Student: What is the starting design, and how does it sit on its target?

The target, an HPt domain-containing protein from an Alphaproteobacteria bacterium: MSNGNFTVKQQKMLRKAQRIIDEASLSYGDVLNQHILTLKTSLDKNDIQDAIRICHLINSQAGTFGWHLAGELSGWFKRVLIKQQQESGLNSTVSRLFMDSLNHMVKQDLRAESNAAVTLLRDLETALKSVSGSPDSSPLKR

The starting design, an 89-residue minibinder: SSRKFESLEELSLHAIRLFEELSEEDLKKIENNPEGQAELFRDILKKKFKDAPEEVKKEIEDTVDAIEENGGGAYIPVLAKAVLEEKKQ

Computed backbone of the complex, before any changes:
């Protein structure tokens, strides 16, 4: 019996998928930078719906391609943007804090959990509390 | 709560097993839709397995939920692509 309840053919397909992911991961940093630029453009235009869409896209993709921190940060920003859309509209100061953090993450190659990643998220949380006073849940909480 | 999978490898193998039952048309829909993939995948599987035992339907929901929890929205199209390539051989 191959590897529990799974066939050799299924194992082969898994290895194909891993190779596709590994290949795409080599260039995902460039894709991520392009998403961040598009996100900035949407925020500059006050297009909060498009900003939410792009954050969702990064949130859904980035972890798969090895950028777990980007995925988490974008998911957090998405939740903040959804709340802003429901309440007072886009807050440019909050958006700048998130964009600075996303850019810092890419520039410093902060892909997954590390002391630097924890520090970045804590600094962002602190800055958001001082500006908005009503932060949504951080990846660090709970 | 949802079933806990021991590894991403195990989760992926469960998803591949489900994808093997889908038509090439359905797999292409999944491959070509990188946004909102969990809902599309869930709808396709629910339609395919509508007459299955409730235990199987539960497994499908647990698998999809686990993929979403692991930040794997893009992962689903990659799995679909791998299955499609194998079917073409």
């Amino acid at each position: 019996m191959s590897n529990g309840n799974f066939t050799v053919k299924q194992q082969k397909m898994l290895r194909k998928a891993q190779r596709i992911i590994d290949e795409a991961s080599l260039s995902y940093g460039d894709v991520l930078n392009q998403h961040i630029l598009t996100l900035k453009t949407s925020l500059d235009k006050n297009d909060i719906q498009d900003a939410i869409r792009i954050c969702h896209l990064i949130n859904s993709q980035a972890g798969t391609f090895g950028w777990h921190l980007a995925g988490e940060l974008s998911g957090w920003f998405k939740r903040v943007l959804i709340k802003q859309q429901q309440e007072s509209g886009l807050n440019s100061t909050v958006s700048r804090l998130f964009m600075d953090s996303l850019n810092h993450m890419v520039k410093q190659d902060l892909r997954a959990e590390s002391n630097a990643a924890v520090t970045l998220l804590r600094d962002l949380e602190t800055a958001l509390k001082s500006v908005s006073g009503s932060p949504d849940s951080s990846p660090l909480k709970r | 709560s949802s079933r806990k999978f021991e590894s991403l490898e195990e989760l992926s193998l469960h998803a591949i097993r489900l994808f093997e039952e889908l038509s090439e048309e359905d797999l292409k829909k999944i491959e070509n839709n990188p946004e909102g993939q969990a809902e599309l995948f869930r709808d396709i599987l629910k339609k395919k397995f509508k007459d299955a035992p409730e235990e199987v339907k539960k497994e499908i929901e647990d698998t999809v939920d686990a993929i979403e929890e692991n930040g794997g929205g893009a992962y689903i199209p990659v799995l679909a692509k791998a299955v499609l390539e194998e079917k073409k051989q």

Tutor: All structures and binding outcomes here come from computation, not measurement. The binder's helix 1 lays L13, I16 and R17 against a target patch formed by F6, Q10, M13 and L14. Its helix 5 follows the target from I21 back to K9. Near the start of that helix, the binder's backbone hydrogen-bonds to the target's S60 and T64.

Student: Which way does the binder edit E69K move predicted binding?

Tutor: Neither way, so the starting design remains the running best. Position 69, in helix 4, makes no lasting target contact as glutamate or lysine, which probably explains why reversing its charge matters so little.

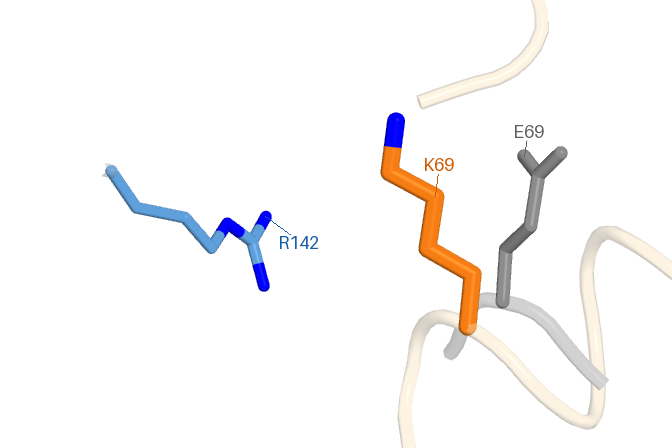
E69K near the target's R142, with the old side chain gray, the new one orange and target residues blue. In every panel, a dashed line is a polar contact in that particular model; the text counts only contacts that most of the models share.

Student: How does L13N affect the computed favourability of binding?

Tutor: It drops sharply. The binder's L13 nestles among the target's F6, Q10, Q11 and L14, whereas the asparagine variant cannot be placed on the target with confidence. A shorter, polar side chain presumably fails to cover this largely greasy patch.

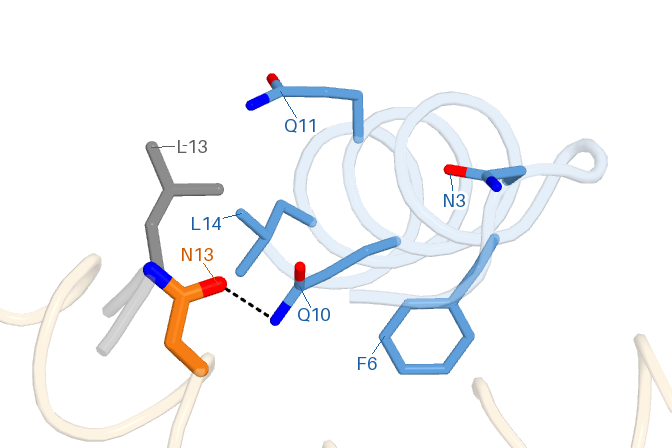
L13N with the target's F6, Q10, Q11 and L14.

Student: Are H14Y, E21Q, T63V and A82V together expected to increase affinity?

Tutor: Yes, an increase is expected, and this variant becomes the running best. In helix 1, Y14 keeps histidine's contact with the target's F6 and adds a hydrogen bond to N3. In helix 5, V82 reaches the target's M13 as well as K16 and A17. Positions 21 and 63 stay off the interface. The binder also loses A74's backbone bond to S60 and E86's salt bridge to K12. No single edit can take the credit.

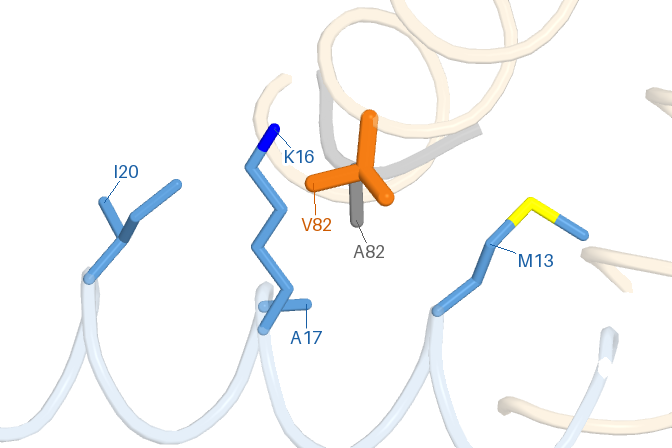
A82V with the target's M13, K16, A17 and I20.

Student: In which direction does V78M shift predicted binding?

Tutor: Downward. V78, in helix 5, fits against the target's A17, I20 and I21. Methionine keeps the isoleucines but loses A17. Both side chains are hydrophobic, so the likely issue is shape, with compact, branched valine filling the spot better.

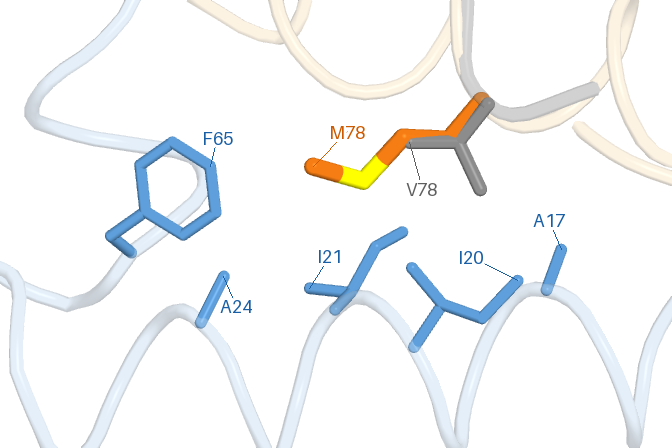
V78M with the target's A17, I20 and I21.

Student: What does R17K do to the modelled favourability of binding?

Tutor: It is essentially unaffected, and the running best stands. Arginine hydrogen-bonds to the target's backbone at S2 and N5 and leans on F6. Lysine keeps only the F6 contact, suggesting that those bonds contribute little.

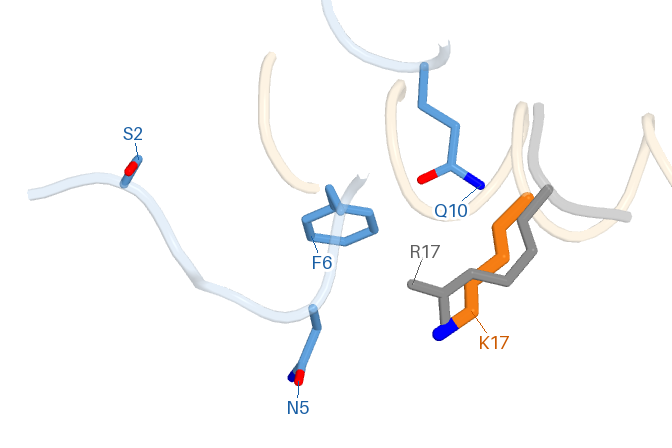
R17K with the target's S2, N5 and F6.

Student: Should G71V raise the predicted affinity?

Tutor: Yes, and it is carried forward. In the running best, G71 at the end of helix 4 only grazes the target's S60 and T64. With valine, the backbone at 71 and 72 hydrogen-bonds to T64, A74 regains its bond to S60, and the binder's S12 meets the target's L14. Valine is less flexible than glycine, so it may steady the turn that presents these backbone groups.

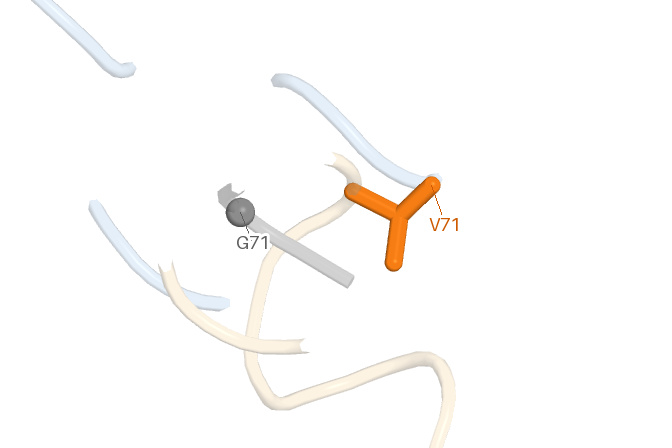
G71V with the old binder laid onto the new pose and no target residue close enough to draw.

Student: Where does N70R take predicted binding?

Tutor: Upward, giving a new running best. Asparagine at this helix 4 position has no stable target contact, and arginine merely brushes the target's H68, while the binder's A74 loses touch with F65. These contacts do not explain the gain.

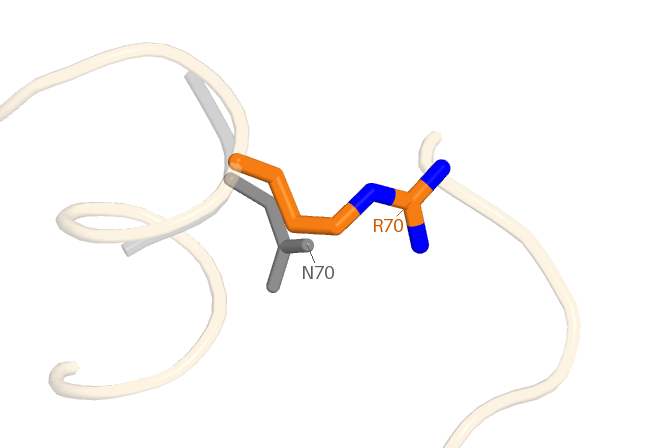
N70R, with no target residue close enough to draw.

Student: How does the computed favourability respond to A74Q?

Tutor: It falls a long way. A74, near the start of helix 5, rests against the target's Q61 and hydrogen-bonds to S60 through its backbone. Glutamine also reaches T64 and F65, but some of the bonding to S60 goes. The larger, polar side chain probably crowds a close approach, so touching more need not mean fitting better.

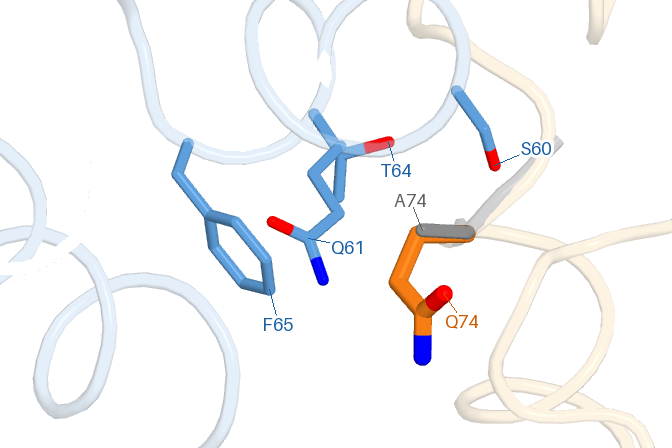
A74Q with the target's S60, Q61, T64 and F65.

Student: Is R3K expected to increase affinity?

Tutor: No change is expected, and it is not adopted. Neither side chain in this loop holds on to the target, and the charge is preserved. Elsewhere, the binder's E35 gains a backbone bond to H56 and R17 loses its bond to S2, with no apparent net effect.

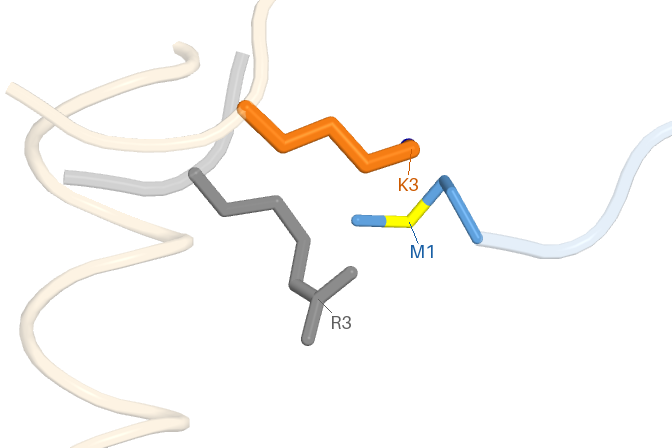
R3K near the target's M1.

Student: Does V71A move predicted binding up or down?

Tutor: Neither, so valine stays. Alanine preserves the backbone hydrogen bonds to the target's T64. The earlier gain therefore seems to come from replacing glycine, with little need for valine's extra bulk.

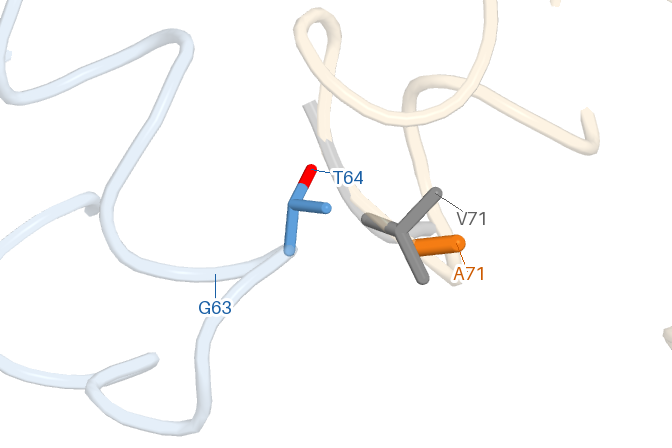
V71A with the target's G63 and T64.

Student: What happens to the modelled favourability with L13Q?

Tutor: It goes down. Glutamine keeps leucine's contact with the target's F6 but gives up Q10, Q11 and L14. The binder's E9 also leaves L14, and R17 loses its bonds to the target's backbone. Leucine appears to help seat the surrounding stretch of helix 1.

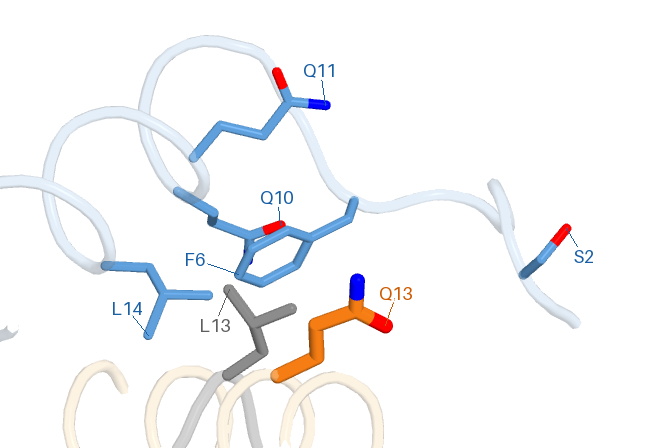
L13Q with the target's F6, Q10, Q11 and L14.

Student: Is higher affinity expected from V83K?

Tutor: No, a large decrease is expected. Both residues at this helix 5 position touch the target's M13, but with lysine the binder's E20 loses that methionine, and A74 loses some bonding to S60. A likely cost is placing a long, charged side chain at a hydrophobic contact, near a target helix already rich in lysines.

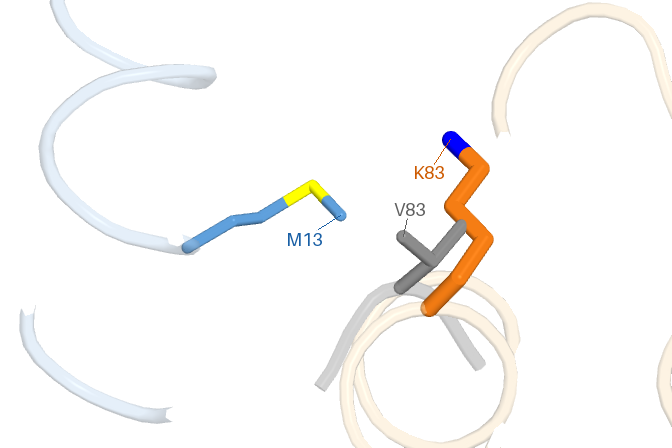
V83K with the target's M13.

Student: Which direction does predicted binding take with V82A?

Tutor: It stays about level, and V82 is retained. Alanine loses the target's M13 but keeps K16 and A17, while the binder's E85 and E86 gain contacts with the nearby lysines. This reversal suggests that valine is dispensable here, at least in the current design.

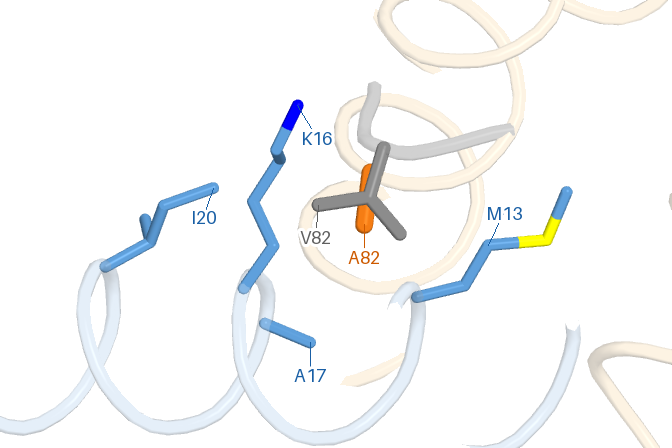
V82A with the target's M13, K16 and A17.

Student: How is the computed favourability affected by E35Q?

Tutor: Hardly at all, so E35 remains. Either residue in this binder loop lies against the target's L57 and makes a backbone hydrogen bond to S60. Neither interaction requires a negative charge.

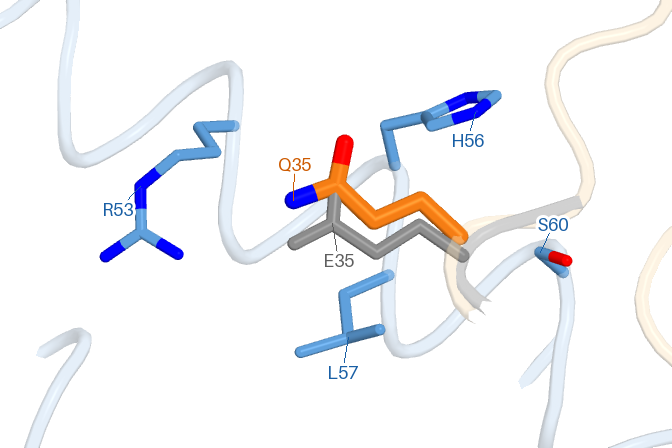
E35Q with the target's H56, L57 and S60.

Student: Are I16V, G36R, E85R and E86Y together expected to raise affinity?

Tutor: No, a steep decrease is expected. The shorter V16 loses the target's L14, and R36 loses glycine's faint contact with H56 and S60. In helix 5, E85R replaces a salt bridge to the target's K16 with neighbouring positive charges, and E86Y removes the bridge to K12. Backbone bonds from the binder's E35 and V71 go too. Poorer charge matching is a plausible cause, but the edits cannot be separated.

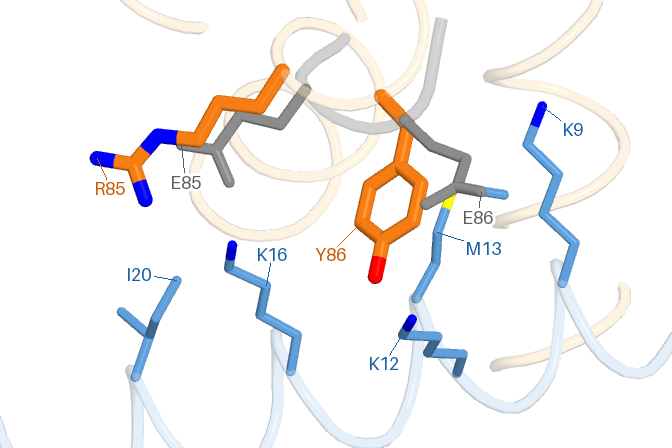
E86Y and E85R with the target's K9, K12, M13 and K16.

Student: Which way does predicted binding go with L13E?

Tutor: Downward. Like glutamine, glutamate retains only the target's F6, and the binder's E9 and R17 lose the same contacts as before. Since neutral and charged polar replacements all fare worse, the common problem is probably the loss of leucine's hydrophobic surface.

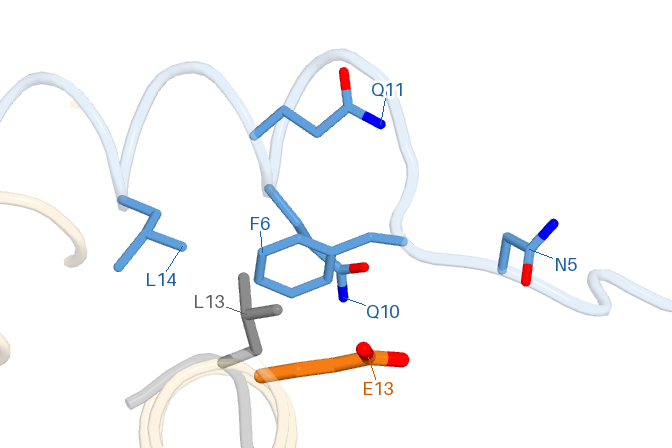
L13E with the target's F6, Q10, Q11 and L14.

Student: What does G73H do to the modelled favourability?

Tutor: It lowers it. G73 opens helix 5 and bonds to the target's S60, backbone to backbone. Histidine only skims S60 and T64, and the neighbouring G72 and A74 lose backbone bonding too. This turn seems to need glycine's small size or its freedom to bend.

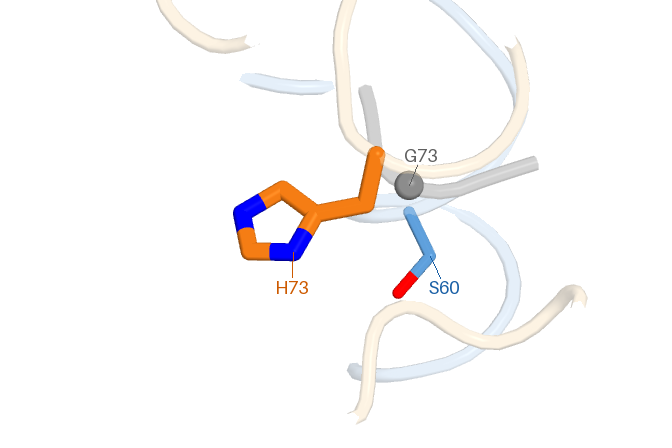
G73H with the target's S60.

Student: Should Y14E, I16L, R70N and G72Q together increase predicted affinity?

Tutor: No, a large decrease is expected. The binder's Y14, by now resting on the target's M1, becomes a glutamate with no lasting contact. L16 loses the target's Q10, and N70 gives up the light touch on H68. Q72 hydrogen-bonds to T64, as glycine's backbone does, but V71 loses its bond to that residue's backbone. R70N undoes an earlier gain and may contribute, though the blame cannot be assigned to one edit.

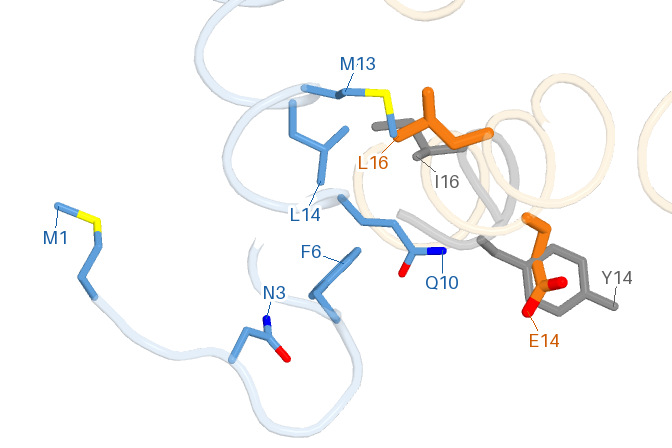
I16L and Y14E with the target's M1, Q10, M13 and L14.

Student: In which direction does E86D shift predicted binding?

Tutor: There is no real shift, and glutamate stays. Both acids touch the target's K9 and M13, and the salt bridge moves from K12 to K9. With several lysines nearby, the shorter side chain can apparently find another partner.

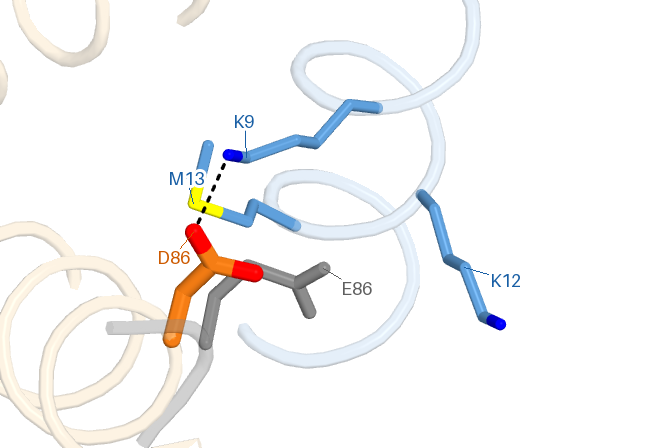
E86D with the target's K9, K12 and M13.

Student: Which design comes out best overall?

Tutor: The one carrying H14Y, E21Q, T63V, N70R, G71V and A82V. Its predicted binding is far better than the start's, and its interface is modelled with confidence.

Its sequence is: SSRKFESLEELSLYAIRLFEQLSEEDLKKIENNPEGQAELFRDILKKKFKDAPEEVKKEIEDVVDAIEERVGGAYIPVLAKVVLEEKKQ

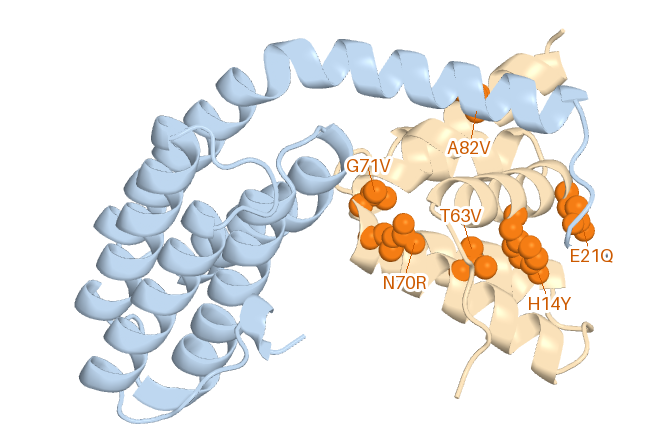
The whole final complex, with the target pale blue, the binder pale orange and side chains that differ from the start as orange spheres.

Student: So what does this target want from a binder?

Tutor: The predictions favour well-fitted hydrophobic side chains along the two contacting helices: leucine at binder position 13 against the target's F6 and L14, valine at 78 against A17, I20 and I21, and valine at 83 against M13. Position 82 accepts alanine or valine.

They also favour a binder backbone lying close to the target's S60 and T64, with valine or alanine at 71, glycine at 73 and alanine at 74. Arginine is preferred to asparagine at 70, for reasons the contacts leave unclear. Acids at 85 and 86 complement the target's lysines, although their removal is seen only alongside other edits.

The predictions argue against polar residues at 13, lysine at 83, methionine at 78, bulk at 73 or 74 and, more tentatively, positive charge facing the target's K16.